Student: What is the target, and where does the binder sit?

Tutor: It is a LysR family transcriptional regulator from Klebsiella pneumoniae. The binder, a nanobody, sits against helices and neighbouring loops that mix hydrophobic and charged residues. All structures and binding effects here are computed, not measured.

Student: The target sequence is: MREELDFKSLRFFSALYRLGNVSPAADALDISQPTGSLLLKKLRDHFADPLFVRVGQRMIPTPRADAIAPHHLDSSPACR

The starting nanobody is: QVQLVESGGGSAQPGGSLRLSCAVSGSGFTPLLMGWFRQAPGKQRELVARISKSGSRKNYADSVKGRFTISRDNGWNTVYLQSNSLKPEDSAVYYCNVFVLPRGTFYVDQYWGQGTQVTVSS

A model of the two together, with the target as the first chain:
Amino acid sequence: MREELDFKSLRFFSALYRLGNVSPAADALDISQPTGSLLLKKLRDHFADPLFVRVGQRMIPTPRADAIAPHHLDSSPACR
Amino acid sequence: QVQLVESGGGSAQPGGSLRLSCAVSGSGFTPLLMGWFRQAPGKQRELVARISKSGSRKNYADSVKGRFTISRDNGWNTVYLQSNSLKPEDSAVYYCNVFVLPRGTFYVDQYWGQGTQVTVSS
């Protein structure tokens, strides 16, 4: 399960986490949507987890994906 | 450090035009997806236009298709929104939105501009 995850797959994970769908995540990295879907499959196999599930029009992170994501987010708590 | 500088907002008459600009400054990162969102009072922020890293793919909200054009100049890390045939319903605060890849990382970061007001008289 280790050794096959590269920076390309991790960049896609981060983009998908931020953007909530495969198409805009692929656009952010200038890759095709089929390539993005393949990277998501690679991530799912590596972490043995769906990482994102479709809810309506969006891909929502699983608890496992939340644990992987960077903790330094640019949210504005003062504006809640 | 990533900094966004928005300009080009202001007042317009119906049928008029405005050109919004957002320059991304700083070092140690590569700009990726760029775009514009807008928020009118009492409404949720909505996507207006988005442009891919190379500029090869562009997406527009249905309400602005044919009237607005997004473009970018990667030499100056600047995204533009040419807003033609303006209508009163285009009045909103427009926000620049930029994703970047910091050097030496795999984490995609997101930044928002401070917003610029566009007002189209009714």
């Amino acid at each position: 399960m280790r050794e096959e995850l590269d920076f390309k797959s991790l960049r896609f994970f981060s983009a998908l986490y931020r953007l909530g769908n495969v198409s805009p995540a692929a656009d952010a990295l200038d890759i095709s949507q089929p390539t993005g879907s393949l990277l998501l499959k690679k991530l799912r196999d590596h972490f043995a987890d769906p990482l994102f599930v479709r809810v309506g029009q969006r891909m929502i992170p699983t608890p496992r994906a939340d644990a992987i994501a960077p903790h330094h987010l640019d949210s504005s708590p003062a504006c809640r | 450090q990533v900094q966004l500088v928005e300009s080009g907002g202001g007042s317009a008459q119906p049928g008029g035009s405005l050109r919004l600009s957002c320059a991304v400054s700083g070092s140690g990162f590569t700009p990726l997806l760029m775009g514009w969102f807008r928020q009118a009072p009492g409404k949720q922020r909505e996507l207006v236009a988005r442009i891919s890293k190379s500029g090869s793919r562009k997406n527009y909200a249905d309400s602005v298709k044919g009237r607005f054009t997004i473009s970018r100049d990667n030499g100056w890390n600047t995204v533009y929104l040419q807003s033609n045939s303006l209508k009163p319903e285009d009045s909103a605060v427009y926000y620049c939105n930029v994703f970047v890849l910091p050097r030496g990382t795999f984490y995609v970061d997101q930044y928002w501009g401070q917003g610029t007001q566009v007002t189209v008289s009714s």

Numbering runs sequentially along each chain, and replacements are always in the binder. The first mutant has Arg57 to His, Phe106 to Asp and Tyr107 to Pro. How does it compare with the parent sequence, the best so far?

Tutor: Arg57 bonds with target Asp27 and the Ile31 backbone, Phe106 touches target Leu10 and Arg11, and Tyr107 meets target Pro70. The mutant is far inferior by the score, with no reliable placement to show why.

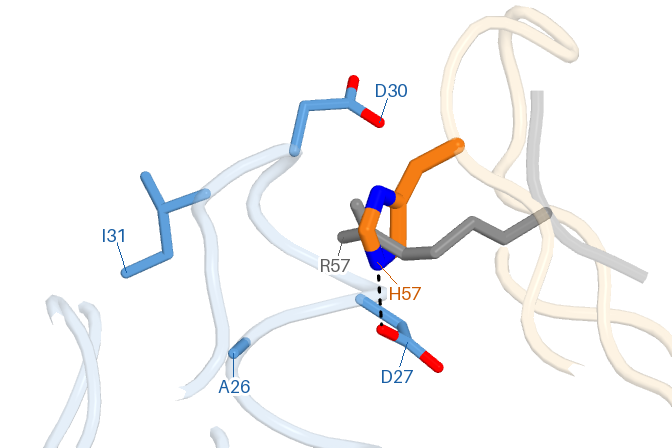
Arg57 to His near target Asp27 and Ile31, with the old side chain gray, the new orange and the target blue. The close-ups each come from a single predicted structure, whose polar contacts are dashed; the text follows the consensus of the predictions, so the two can differ.

Student: What about Lys53 to Arg, Ser56 to Lys and Phe106 to Tyr?

Tutor: Lys53 touches target Asp30, which Ser56 grazes; Phe106 lies against target Leu10 and Arg11. The set is predicted to be neutral, so the parent sequence stays. Tyr106 adds target Phe7 and Pro70, perhaps offset by Arg57 losing its backbone partner.

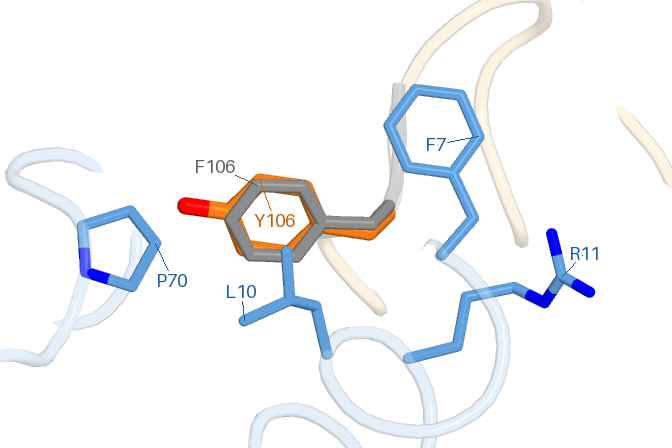
Phe106 to Tyr near target Phe7, Leu10, Arg11 and Pro70.

Student: And Ser54 to Tyr, Arg57 to Asn and Leu101 to Ile?

Tutor: The originals contact target Asp30, Asp27 and Arg11, respectively. This is a much poorer predicted binder, with no dependable pose. Losing the salt bridge at 57 may contribute.

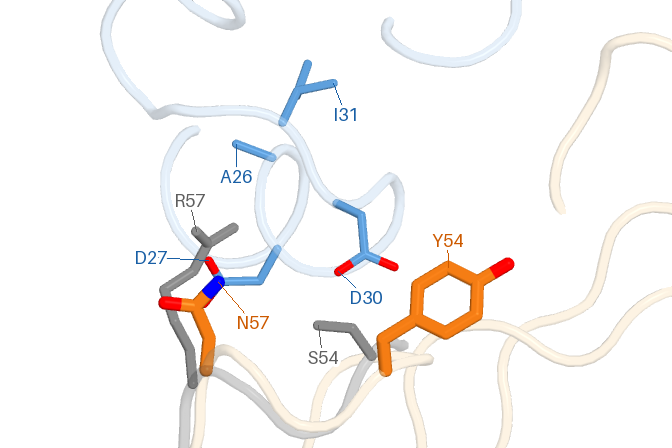
Arg57 to Asn and Ser54 to Tyr near target Asp27 and Asp30.

Student: Lys53 to Arg, Phe99 to Tyr and Phe106 to Tyr?

Tutor: On the target, Lys53 meets Asp30, Phe99 meets Leu19, and Phe106 meets Leu10 and Arg11. Predicted to bind more tightly, this becomes the parent sequence. Those contacts persist, and Tyr106 adds target Phe7. Comparison with the neutral mutant suggests Tyr99 helps, though position 56 also differs.

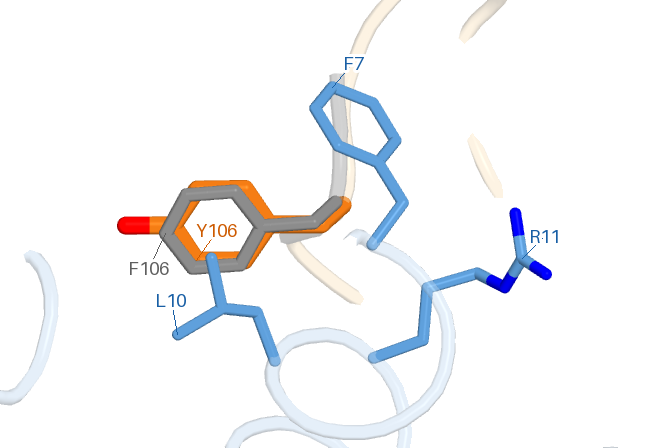
Phe106 to Tyr beside target Phe7, Leu10 and Arg11.

Student: How do Arg53 to Lys, Thr105 to Val and Tyr107 to Lys fare?

Tutor: Arg53 touches target Asp30, Thr105 skims target Phe7, and Tyr107 rests on target Pro70. Together they are predicted to be strongly deleterious. Placement is uncertain, but proline may favor an aromatic partner.

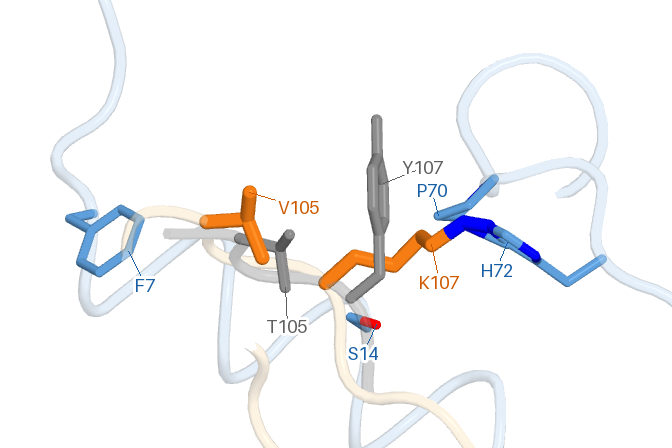
Tyr107 to Lys and Thr105 to Val near target Pro70 and Phe7.

Student: Arg57 to Ile, Gly104 to Val and Val108 to Tyr?

Tutor: Arg57 pairs with target Asp27, Gly104 brushes target Phe7, and Val108's backbone bonds to target Ser14 and Arg18. The mutant is predicted to bind far more weakly and finds no settled pose. Tyrosine may be too bulky against the helix.

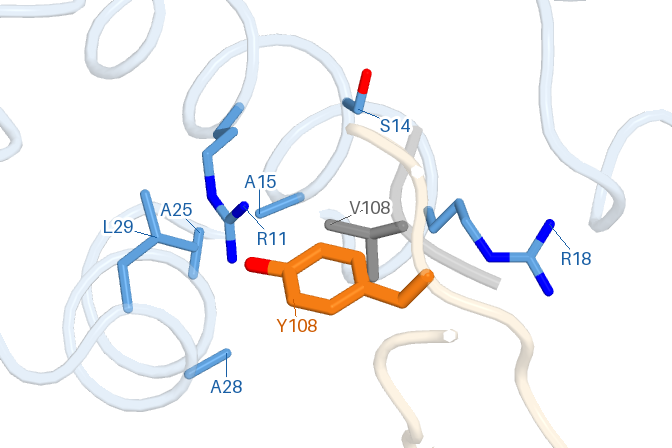
Val108 to Tyr near target Ser14, Ala15 and Arg18.

Student: What of Leu101 to Arg, Tyr107 to Asn and Asp109 to Glu?

Tutor: Their target partners are Arg11, Pro70 and, through a salt bridge, Arg18. By the score, this is far inferior. Its pose is unreliable, though Arg101 might repel target Arg11.

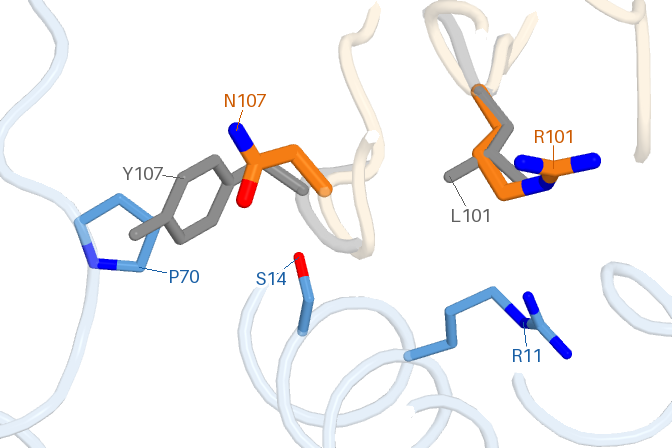
Tyr107 to Asn and Leu101 to Arg, overlaid on the parent's pose, near target Pro70 and Arg11.

Student: Leu32 to Arg, Ser52 to Leu and Gly104 to Ser?

Tutor: Leu32 and Ser52 touch target Ala28 and Asp27; Gly104 grazes target Phe7. A much poorer predicted binder results, without trustworthy contacts to explain it.

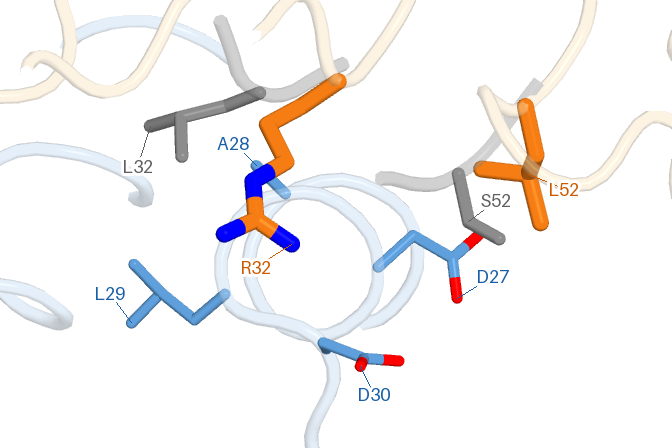
Leu32 to Arg and Ser52 to Leu near target Ala28 and Asp27.

Student: And Leu33 to Thr, Ser54 to Thr and Arg57 to Gly?

Tutor: Leu33 nestles among target Leu19, Pro24, Asp27 and Ala28, while Ser54 and Arg57 bond to target Asp30 and Asp27. Predicted binding is far weaker and the pose unresolved, perhaps because hydrophobic packing and charge pairing both suffer.

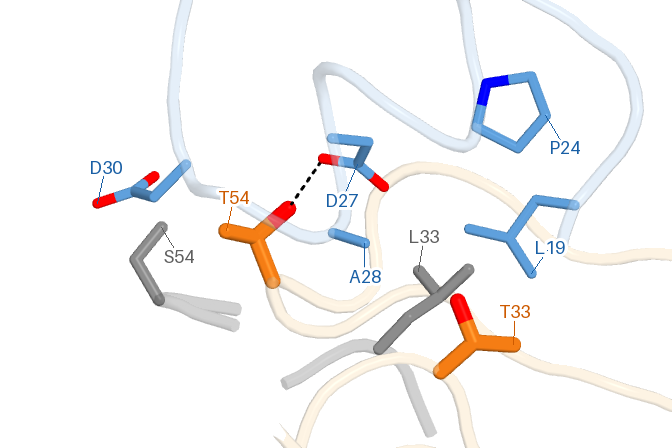
Leu33 to Thr and Ser54 to Thr near target Leu19 and Asp30.

Student: Leu33 to Phe, Tyr99 to Phe and Leu101 to Phe?

Tutor: The first two share target Leu19; Leu101 touches target Arg11. The set is predicted to be highly deleterious, with no clear placement. Rings may crowd spaces that suit leucine.

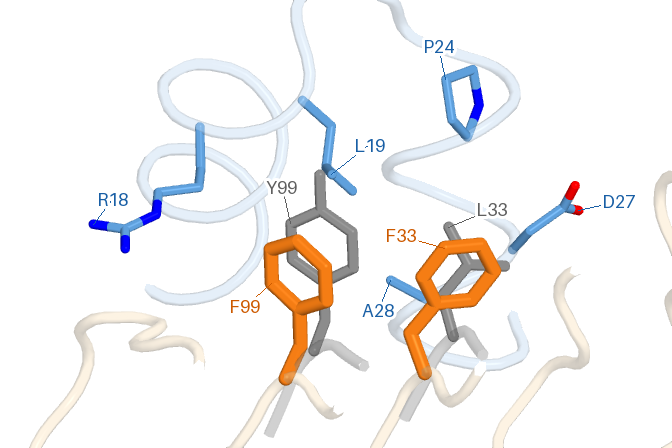
Leu33 to Phe and Tyr99 to Phe around target Leu19.

Student: How about Leu33 to Pro, Ser52 to Leu and Arg57 to Met?

Tutor: All three originals contact target Asp27. This mutant is far inferior by the score and cannot be placed reliably. Proline may distort the backbone, and methionine cannot form a salt bridge.

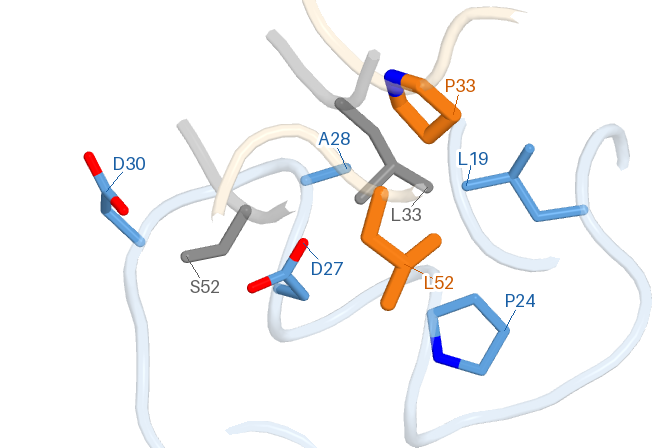
Leu33 to Pro and Ser52 to Leu near target Leu19 and Asp27.

Student: Arg50 to Ser, Tyr99 to Gln and Leu101 to Ile?

Tutor: Arg50 skims target Pro24; Tyr99 and Leu101 lean on target Leu19 and Arg11. It is predicted to bind much more weakly. The pose is doubtful, so lost aromatic packing is only a possible cause.

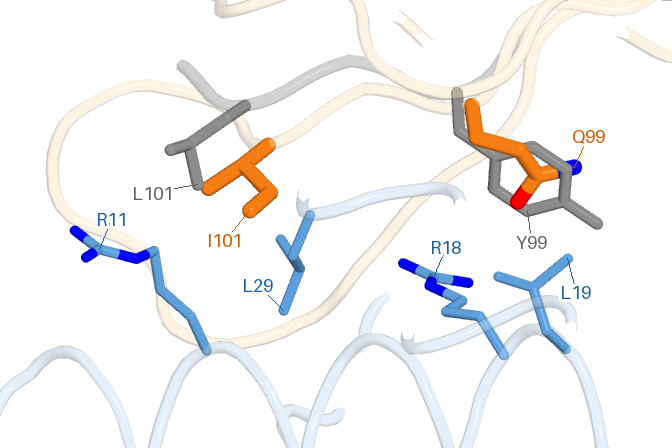
Tyr99 to Gln and Leu101 to Ile, overlaid on the parent's pose, near target Leu19 and Arg11.

Student: And Arg57 to Lys, Pro102 to Phe and Val108 to Ile?

Tutor: Arg57 pairs with target Asp27, Pro102 has no lasting contact, and Val108 lies on target Ser14 and Ala15. This far better predicted binder becomes the parent sequence. Lys57 keeps the salt bridge and bonds to target Ile31's backbone, Ile108 retains valine's contacts, and Phe102 has no steady partner. Ser52 and Tyr106 gain hydrogen bonds to target Asp30 and Ser14, while binder positions 32, 52 and 53 lose packing. The loops may seat better, but no single replacement can be credited.

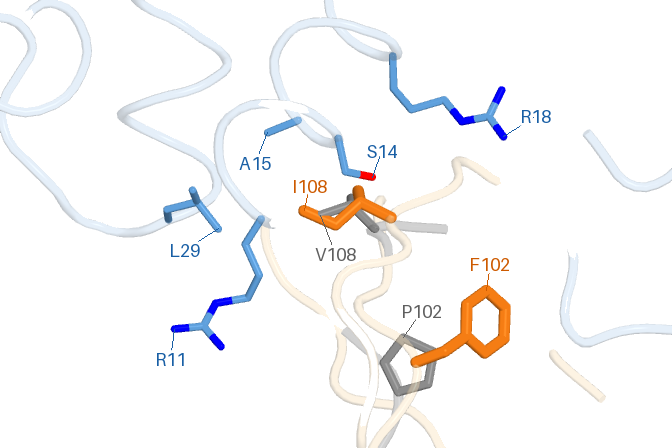
Val108 to Ile and Pro102 to Phe, with target Ser14, Ala15 and Arg18.

Student: Ser56 to Lys, Lys58 to Ile and Gln110 to Gly?

Tutor: Only Ser56 reaches the target, grazing Asp30. The mutant is superior by the score and is carried forward. None of the new residues makes steady contact, but Tyr107 gains a bond to target His72's backbone, suggesting an indirect effect.

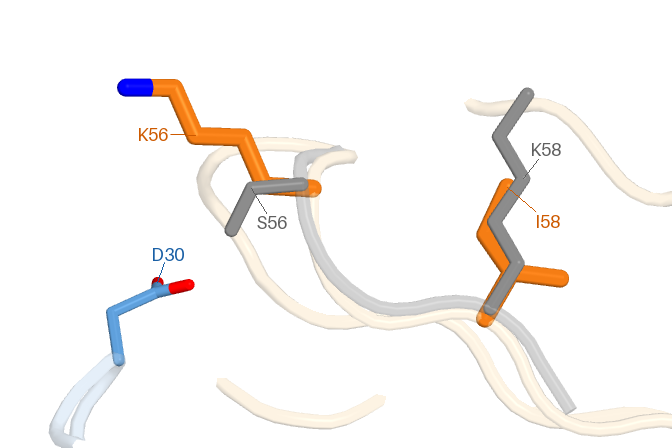
Ser56 to Lys and Lys58 to Ile, with target Asp30.

Student: What about Ser52 to Ala, Ser54 to Asn and Lys57 to Asn?

Tutor: Both serines bond to target Asp30, and Lys57 to target Asp27 and Ile31. The combination is predicted to be deleterious. Asn54 keeps serine's bonds, so those lost at 52 and 57 are likelier causes.

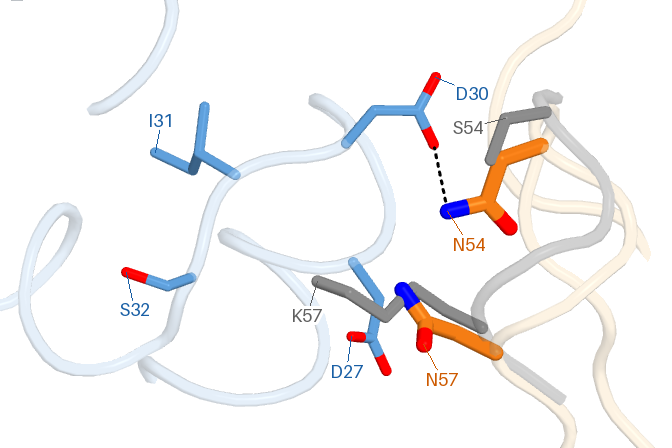
Lys57 to Asn and Ser54 to Asn near target Asp27, Asp30 and Ile31.

Student: Leu101 to Tyr, Asp109 to Glu and Tyr111 to Lys?

Tutor: Leu101 touches target Arg11, Asp109 pairs with target Arg18, and Tyr111 has no regular partner. Predicted binding is far weaker. Tyr101 keeps its contact, but Glu109 loses the salt bridge, and Tyr106 and Tyr107 lose hydrogen bonds. Side-chain length may matter at 109, since the charge is unchanged.

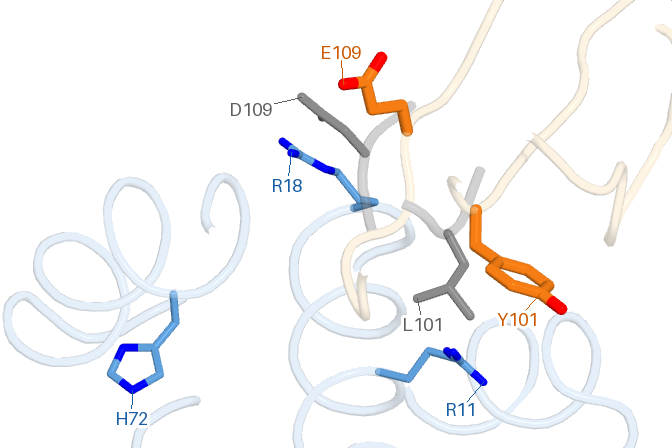
Asp109 to Glu and Leu101 to Tyr, with target Arg18 and Arg11.

Student: Arg50 to Met, Thr105 to Leu and Tyr106 to Asp?

Tutor: The first two only brush the target; Tyr106 covers its Phe7, Leu10, Arg11 and Pro70. This is a much poorer predicted binder. Asp106 gains a salt bridge to target Arg11, which apparently cannot offset lost packing and hydrogen bonds along binder positions 106 to 108.

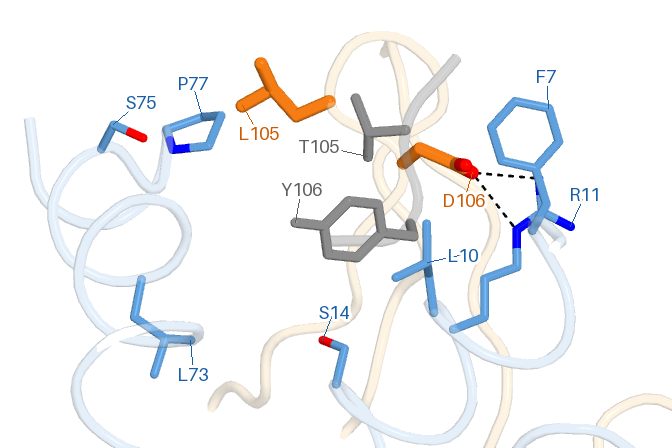
Tyr106 to Asp and Thr105 to Leu near target Phe7, Leu10 and Arg11.

Student: Which design is best overall?

Tutor: The one carrying Arg53, Lys56, Lys57, Ile58, Tyr99, Phe102, Tyr106, Ile108 and Gly110, a far better predicted binder than the start, with a confidently modelled interface: QVQLVESGGGSAQPGGSLRLSCAVSGSGFTPLLMGWFRQAPGKQRELVARISRSGKKINYADSVKGRFTISRDNGWNTVYLQSNSLKPEDSAVYYCNVYVLFRGTYYIDGYWGQGTQVTVSS

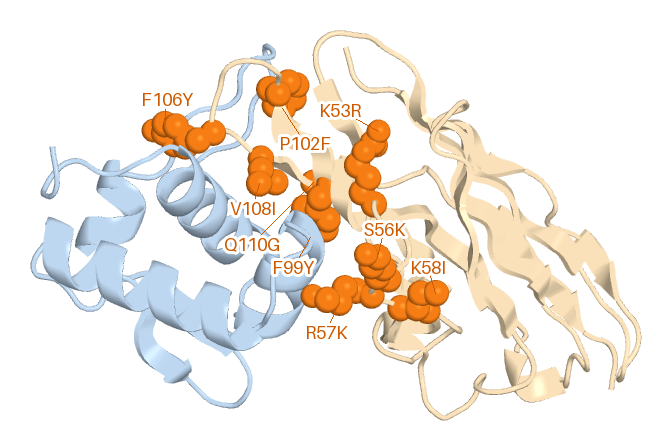
The final complex, with the target pale blue, the binder pale orange and side chains differing from the start as orange spheres.

Student: What does this target want from a binder?

Tutor: In the CDR2 loop, the predictions favor a positive charge at 57 for target Asp27, and small hydrogen-bonding residues at 52 and 54 for target Asp30. They favor Leu33 and an aromatic at 99 around target Leu19, and Leu101 against target Arg11.

Further along CDR3, they favor tyrosines at 106, over target Phe7 and Leu10, and at 107, along target Pro70 to Leu73. Position 108 suits a branched aliphatic residue whose backbone bonds to target Ser14 and Arg18, and 109 suits aspartate, paired with that arginine.

They disfavor mutants that remove those rings, neutralize 57, lengthen 109 or replace Leu33 or Leu101. Because replacements come in groups, each preference remains an inference.